Our target was a single-stranded DNA-binding protein from Tumebacillus, or possibly one domain of it. The site was a stretch of beta strands and their flanking loops, offering aromatic side chains, exposed backbone and several positive charges.

Here is the target: MNQTKVQVEGVLLSDPFPYNSFEEGQEIYLAKFCPNEPLKVLEGSHVQELFLHLGLKLPTGLTEGQRVSVVGALTERRMVTRSGKVSRSGVFQIIVEDLQPAKTE

And here is the starting design, an 80-residue minibinder: GPLTPEERREEILVELMNRSDEEIEEIIRAMGPRAERFYLRMKRKTGMNASAVIFFGRHMNEESEEFLDSLADYVAENFQ

This is the structural model for those sequences.
Amino acid sequence: MNQTKVQVEGVLLSDPFPYNSFEEGQEIYLAKFCPNEPLKVLEGSHVQELFLHLGLKLPTGLTEGQRVSVVGALTERRMVTRSGKVSRSGVFQIIVEDLQPAKTE
Amino acid sequence: GPLTPEERREEILVELMNRSDEEIEEIIRAMGPRAERFYLRMKRKTGMNASAVIFFGRHMNEESEEFLDSLADYVAENFQ
């Protein structure tokens, strides 16, 4: 049960970029994200930055440095290793359900 | 069971992707000027942040894979 609904504000640290996902069997889009406050990901564990899973289509209008408000599911994504096995550790991400520009002015 | 060296490297790289870019860059700088120069070249040419460089470098070419193996080995020796 690593899925928690979150609403967080922060800044994009990258443009959206493609990743060929083994689990989805197709290309997904990711971006690095820095929430305003370190985000709790597990008991006693916080991250300062994590990935946003932006879905299967290239989002328009998103760029590095943009402040955004994100609603989505916080989860841990295990990675397929070079040997084809699933990693024991995971990468934390927010599976984005809604993303809106945040006020910067 | 115990991890093979290759599996341990992969676990270290996955864990690094959860770190801030600044933390990852500090580690690369500590590895020395050759590693830092390679990383900065990658970053300049791709526009990627540090965690994305780790993410894509695993699949780009032999030189990038060698860099990441060295990074993982360095972390295993110094930041366990």

Every structure and outcome you will meet reflects a computational prediction of the interface, and none was measured in a laboratory. Substitutions always refer to the binder.

## Step 1: Positions 11 and 51

Relative to the starting design, Glu11 to Asp with Ser51 to Tyr was predicted to bind far worse. Glu11, in the first helix, had hydrogen-bonded to the target's Arg88 and Ser89, and Ser51, in the fourth, to its Lys32. The variant could not be placed reliably, so we could only suspect a shortened reach or a crowding ring.

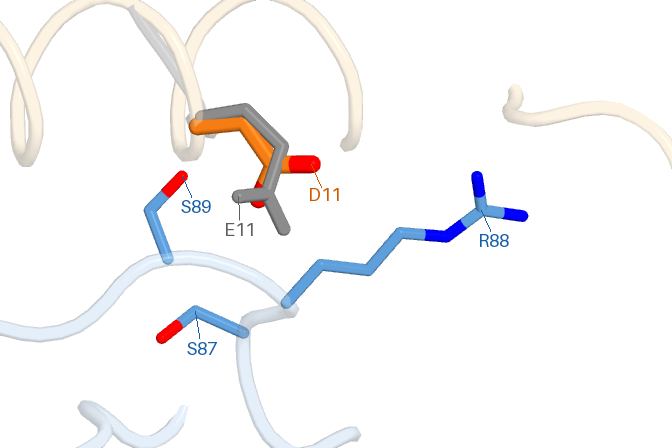
Glu11 to Asp, laid onto the earlier pose near Ser87, Arg88 and Ser89, with the old side chain gray, the new one orange and target residues blue. Only one of the repeated predictions is pictured each time, with dashes for its possible hydrogen bonds; only those that persist from model to model count as bonds in the text.

## Step 2: Position 21

It seemed from the prediction that Asp21 to Phe left affinity higher, and we carried it forward. In the second helix, Asp21 had formed a salt bridge with the target's Lys32 but sat close to its negative Glu49. Phenylalanine kept the backbone hydrogen bond to Glu49 and lay against the target's Leu13 and Lys32. Relief from repulsion, perhaps helped by packing, apparently outweighed the lost bridge.

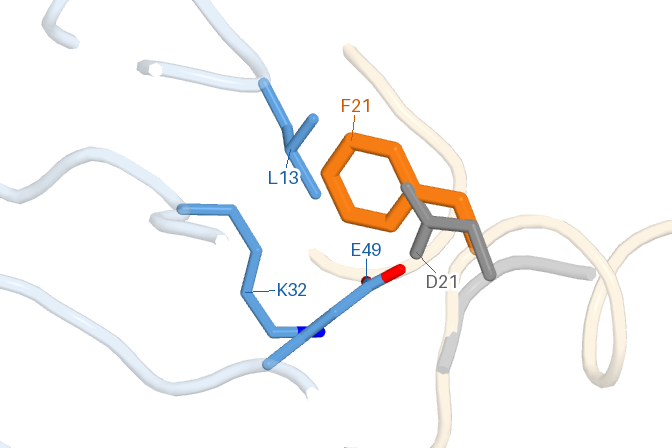
Asp21 to Phe beside the target's Leu13, Lys32 and Glu49.

## Step 3: Positions 15 and 65

Next came Glu15 to Asp with Glu65 to Val, and predicted affinity worsened. The shorter Asp15 lost the hydrogen bond to the target's Ser89. Val65, in the fifth helix, only grazed the target's Arg82, which the glutamate had packed against and bonded through backbone. Either loss could have mattered.

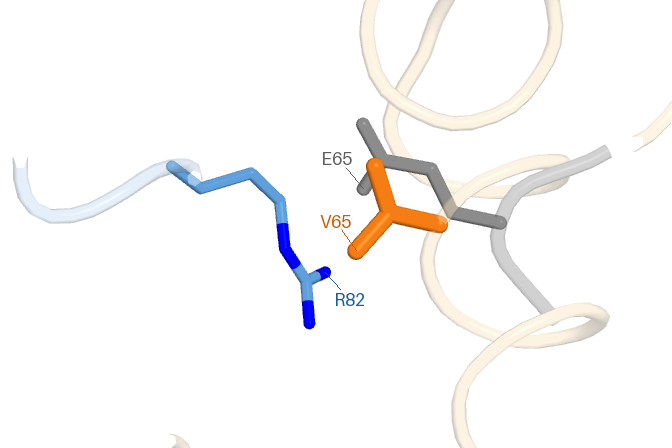
Glu65 to Val beside the target's Arg82.

## Step 4: Positions 10 and 58

Glu10 to Asp with Arg58 to Ala gave a binder expected to be looser than the best design so far. Asp10 kept the salt bridge to the target's Arg82 but lost the packing and backbone bond there. Alanine could not replace Arg58's hydrogen bond to the backbone of the target's Val80. Both shortened side chains thus withdrew from the same loop.

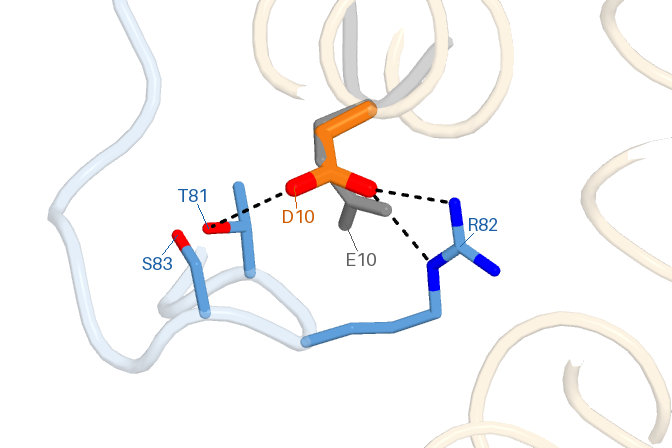
Glu10 to Asp near the target's Thr81, Arg82 and Ser83.

## Step 5: Positions 20 and 55

With Ser20 to Thr and Phe55 to Leu, the modelled hold on the target tightened, and both were kept. Thr20, in a loop, added the target's Gln48 to an existing contact with Glu49. Leu55, in the fourth helix, retained the target's Tyr19 but gave up Leu30, Phe51 and Met79. Meanwhile the binder's His59 settled against the target's Phe22 and Arg82, so perhaps the smaller residue let that helix seat differently.

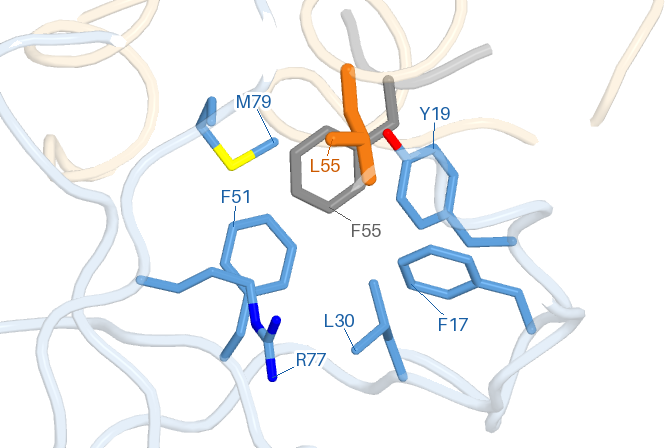
Phe55 to Leu among the target's Phe17, Tyr19, Leu30, Phe51 and Met79.

## Step 6: Positions 10 and 11

Had we adopted Glu10 to Asp and Glu11 to Arg, the target would have been held far more weakly, by prediction. Asp10 again kept its salt bridge but stopped packing on the target's Arg82. Arg11 lost the hydrogen bonds to the target's Arg88 and Ser89. Backbone amides need an acceptor, which arginine cannot supply, and its charge probably suited this basic loop poorly.

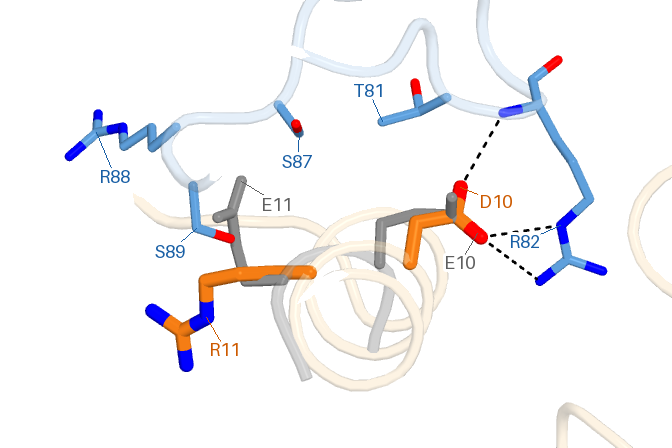
Glu10 to Asp and Glu11 to Arg near the target's Thr81, Arg82, Arg88 and Ser89.

## Step 7: Positions 22 and 52

Glu22 to Ala with Ala52 to Ile was predicted to bind better than the best design so far, and took its place. Position 22 had no lasting target contact either way. In the fourth helix, Ala52 had touched the target's Phe17, and isoleucine reached its Phe51 as well. A fuller hydrophobic fit was a plausible explanation, though the substitutions were never separated.

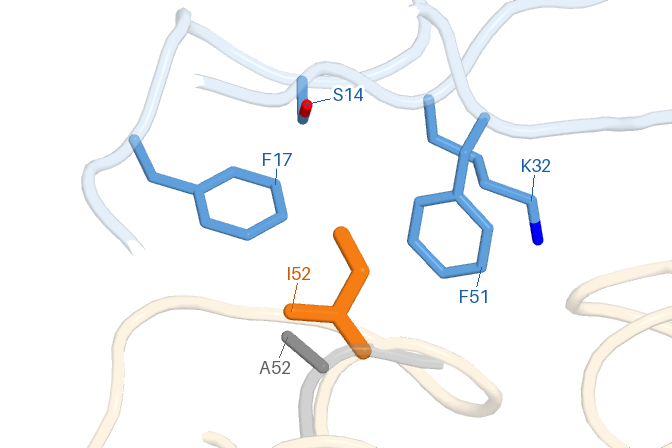
Ala52 to Ile near the target's Phe17, Lys32 and Phe51.

## Step 8: Positions 11 and 55

Glu11 to Gln with Leu55 to Arg appeared to leave computed affinity lower. Gln11 resembled glutamate in shape, yet lost the hydrogen bonds to the target's Arg88 and Ser89, hinting that charge mattered. Arg55 left the target's Phe17 and reached Leu30 and Met79, bringing a charge to a largely hydrophobic patch.

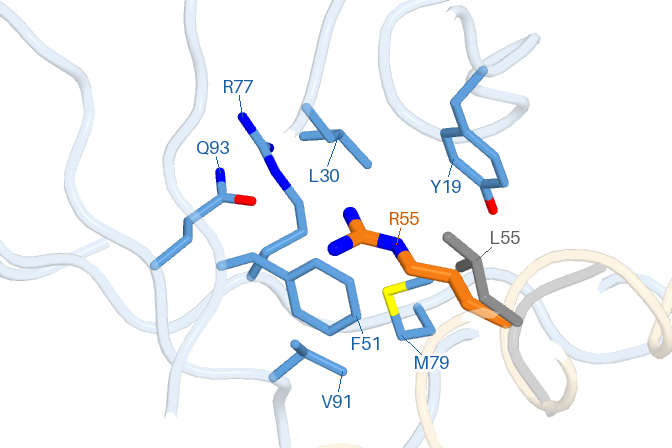
Leu55 to Arg among the target's Tyr19, Leu30, Phe51 and Met79.

## Step 9: Positions 13 and 58

For Leu13 to Trp with Arg58 to Gln, predicted affinity worsened sharply. Trp13, in the first helix, packed against the target's Arg82, but the binder's Glu10 lost its salt bridge to that arginine and bonded to Thr81 and Ser83 instead. Gln58 lost the bond to the target's Val80 backbone. The new packing seemed a poor exchange for those polar links.

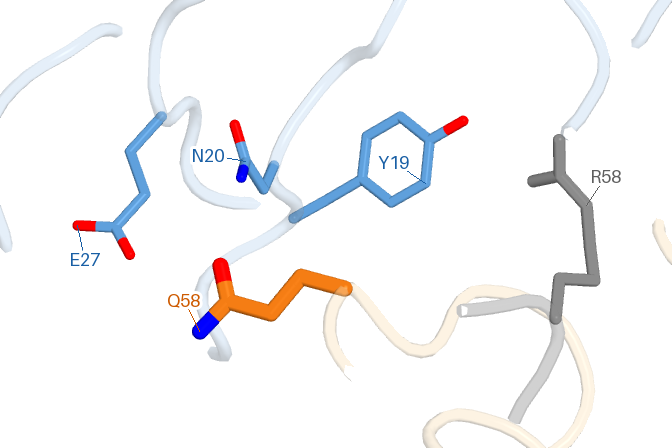
Arg58 to Gln near the target's Tyr19, Asn20 and Glu27, with the old binder laid onto the new pose.

## Step 10: Positions 52 and 59

Ile52 to Tyr with His59 to Phe made a binder predicted to be looser. Tyr52 kept the target's Phe17 but lost its Phe51, perhaps fitting less snugly than the branched isoleucine. Phe59 touched the target's Phe22 and Arg82 just as histidine had, so the contacts said little about its share.

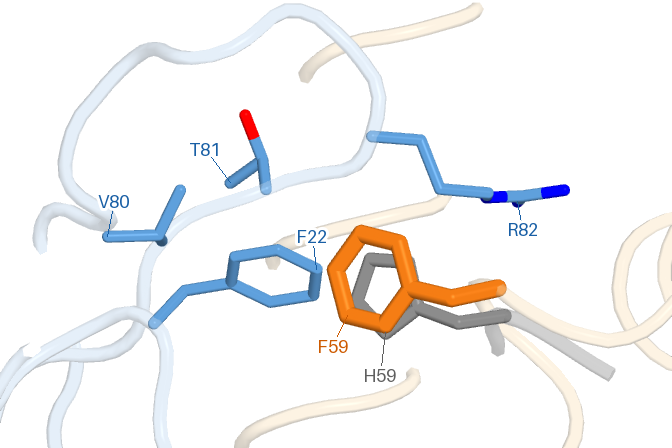
His59 to Phe near the target's Phe22 and Arg82.

## Step 11: Positions 21 and 41

With Phe21 to Asn and Arg41 to Ala, the predicted hold was about unchanged, so neither was kept. Position 41 stayed off the target. Asn21 traded packing on the target's Leu13 and Lys32 for a side-chain hydrogen bond to Glu49. Think back to the aspartate here: shedding its negative charge may have mattered more than gaining a ring.

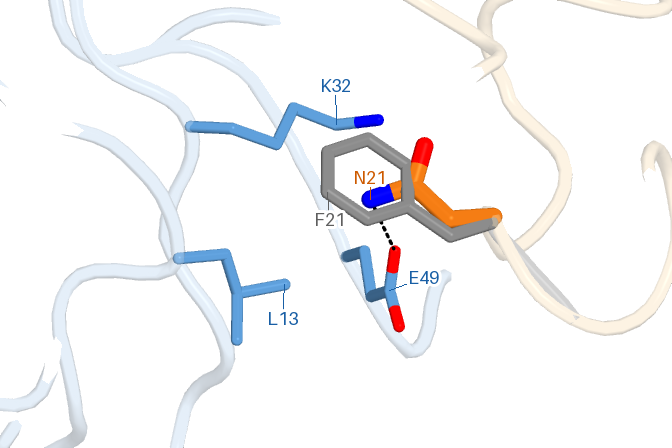
Phe21 to Asn beside the target's Leu13, Lys32 and Glu49.

## Step 12: Positions 11 and 15

Had Glu11 to Asp and Glu15 to Val been adopted, we would have expected an about equally tight hold; the best design so far stayed. Asp11 lost the target's Ser87 and Arg88 but still hydrogen-bonded to Ser89, which position 15 only brushed before and after. A shorter acid was therefore tolerable here, casting suspicion on Tyr51 in the first step, although the background differed.

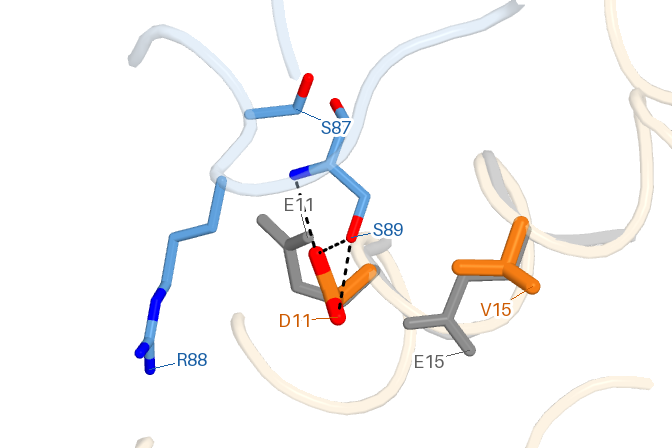
Glu11 to Asp and Glu15 to Val along the target's Ser87, Arg88 and Ser89.

## Step 13: Positions 18 and 52

Asn18 to Asp with Ile52 to Ser was computed to bind far worse. Asn18, in the first helix, had hydrogen-bonded to the backbone of the target's Gly90 and Phe92. An amide can both donate and accept, whereas aspartate only accepts. The binder took a different pose, with Asp18 at the target's Arg88 and Ser89, and Ser52 leaving Phe17 to lie against Phe51 and Val91.

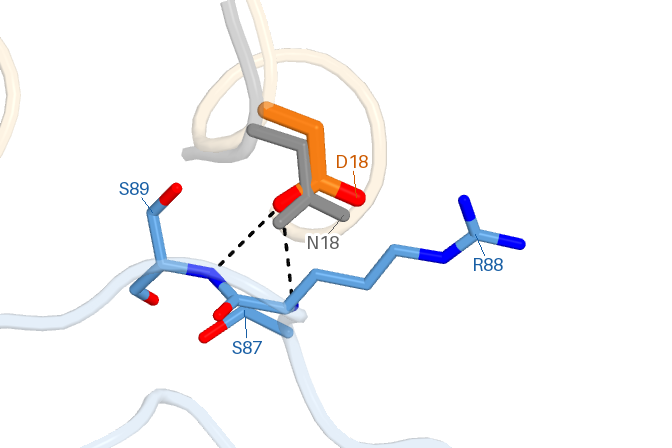
Asn18 to Asp near the target's Ser87, Arg88 and Ser89, with the old binder laid onto the new pose.

## Step 14: Positions 45 and 56

It seemed that Lys45 to Glu with Phe56 to Gln raised modelled affinity, and both went forward. Phe56, in the fourth helix, had rested on the target's Phe17 and Tyr19; glutamine instead hydrogen-bonded to the backbone of Pro18. Position 45 made no lasting contact, though its charge reversal might have helped near a basic site. Neither could take sole credit.

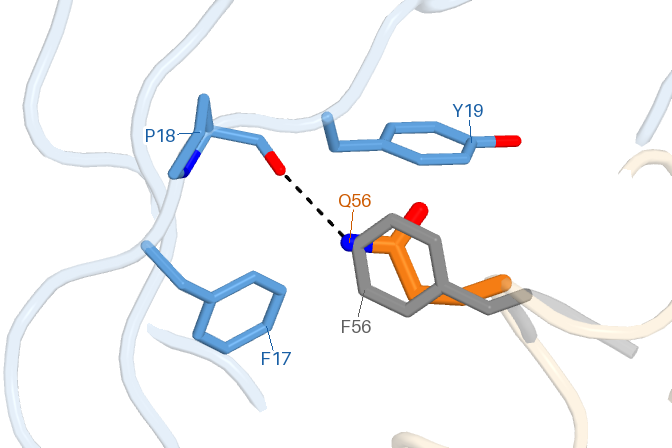
Phe56 to Gln beside the target's Phe17, Pro18 and Tyr19.

## Step 15: Positions 55 and 59

After Leu55 to Val with His59 to Asp, predicted affinity fell steeply. The shorter Val55 kept the target's Tyr19 and Phe51 but lost Phe17. Asp59 scarcely reached the target's Phe22 and, despite the opposite charge, lost Arg82. Both positions may have needed more bulk.

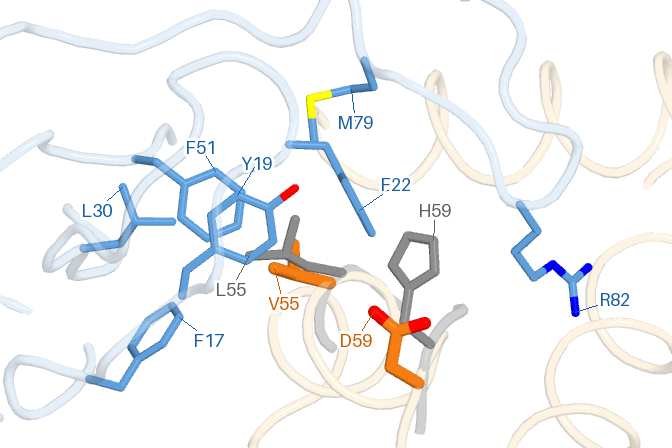
Leu55 to Val and His59 to Asp near the target's Phe17, Tyr19, Phe22, Phe51 and Arg82.

## Step 16: Positions 21 and 52

Phe21 to Trp with Ile52 to Phe gave a binder expected to be far looser than the best design so far. Trp21 kept the backbone bond to the target's Glu49 but no longer packed on Leu13 or Lys32. Phe52 touched the target's Phe17, as isoleucine had. Larger rings may have fitted badly, but the contacts did not explain so large a drop.

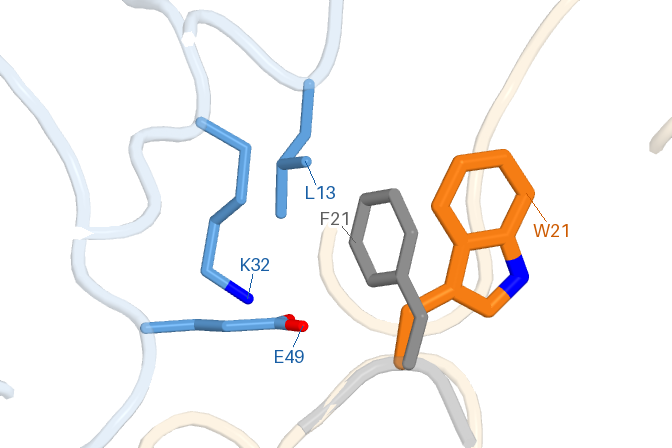
Phe21 to Trp beside the target's Leu13, Lys32 and Glu49.

## Step 17: Positions 17 and 51

With Met17 to Arg and Ser51 to Gly, the computed hold loosened greatly. Met17, in the first helix, had lain on the target's hydrophobic Met79 and Val91, and arginine kept only Val91. Glycine removed the hydroxyl that bonded to the target's Lys32, and may also have destabilized the fourth helix.

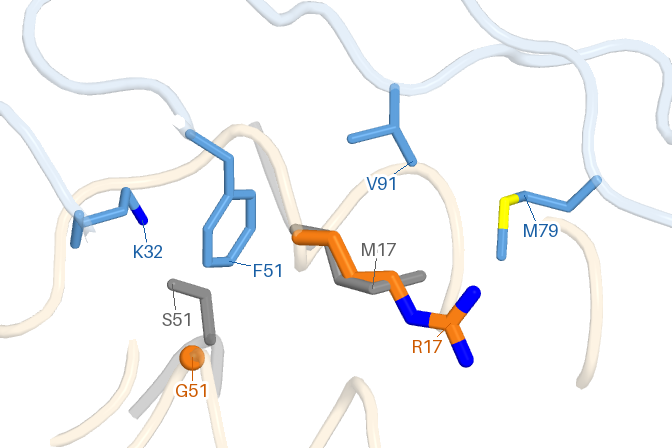
Met17 to Arg and Ser51 to Gly near the target's Lys32, Phe51, Met79 and Val91.

## Step 18: Positions 11 and 55

Had we taken Glu11 to Leu and Leu55 to Ile, the predicted grip would have been far weaker. Leucine could not hydrogen-bond to the target's Arg88 and Ser89, and lay on Met79 instead. Ile55, branched nearer the backbone, lost the target's Phe17 and Phe51 and hardly met Tyr19. The pose shifted, breaking the salt bridge between the binder's Glu7 and the target's Lys85.

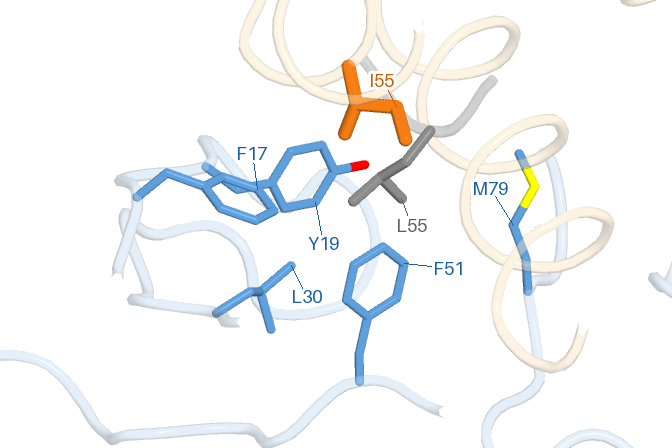
Leu55 to Ile among the target's Phe17, Tyr19 and Phe51.

## Step 19: Positions 56 and 65

Relative to the best design so far, Gln56 to Met with Glu65 to Asn was predicted to bind about the same, and was set aside. Met56 exchanged the bond to the target's Pro18 backbone for packing on Tyr19. Asn65 replaced a salt bridge to the target's Arg82 with hydrogen bonds, while the binder's Arg58 gained links to the target's Tyr19 and Glu23. These trades apparently balanced.

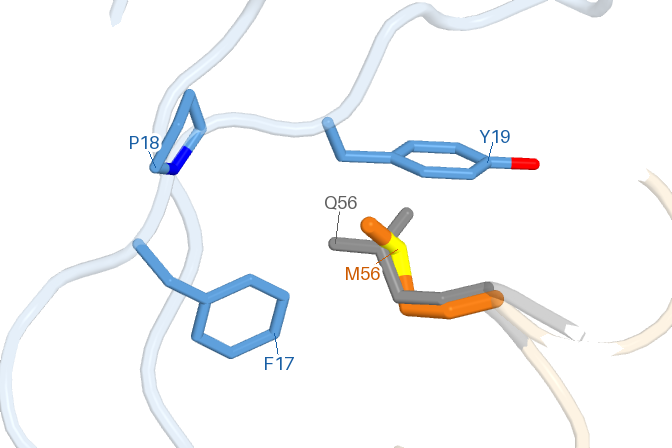
Gln56 to Met beside the target's Phe17, Pro18 and Tyr19.

## What this target wanted

The overall best came from step 14, with a confidently modelled interface and predicted binding far better than the start. It carried Thr20, Phe21, Ala22, Glu45, Ile52, Leu55 and Gln56.

Here is its sequence: GPLTPEERREEILVELMNRTFAEIEEIIRAMGPRAERFYLRMKRETGMNASIVILQGRHMNEESEEFLDSLADYVAENFQ

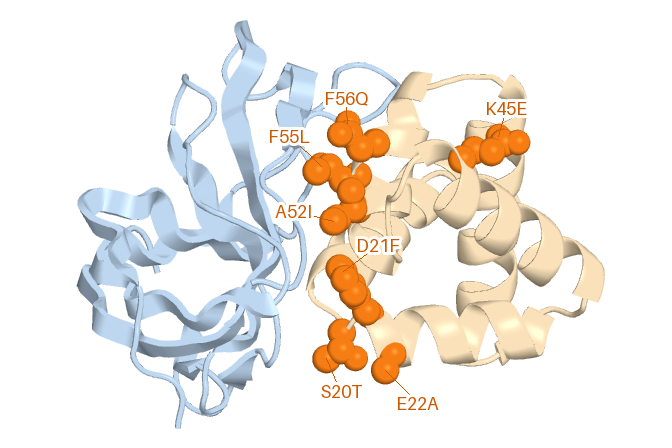
The final complex, with the target pale blue, the binder pale orange and side chains that differ from the start as orange spheres.

Most substitutions came in pairs, so take these preferences as inferences. Along the target's basic loop, the predictions favored acids: glutamate at binder position 10 for Arg82, and glutamate or aspartate at 11 for the Ser89 region. The binder's Glu7 and Asp69 supplied further salt bridges, while 65 seemed content with glutamate or asparagine. The predictions also favored keeping the binder's Asn18 and Arg58 for target backbone, and its small Ser51 for the target's Lys32.

Against the hydrophobic surface, they favored moderate bulk on the binder: Met17 on the target's Met79 and Val91, Ile52 and Leu55 on its aromatic patch, and His59 by its Phe22. Binder position 21 did best with neutral phenylalanine or asparagine, and 56 with glutamine or methionine.

Finally, the predictions argued against an acid at binder positions 18, 21 or 59, a non-acidic residue at 11, rings at 52, tryptophan at 21, arginine at 17 or 55, and valine or isoleucine at 55.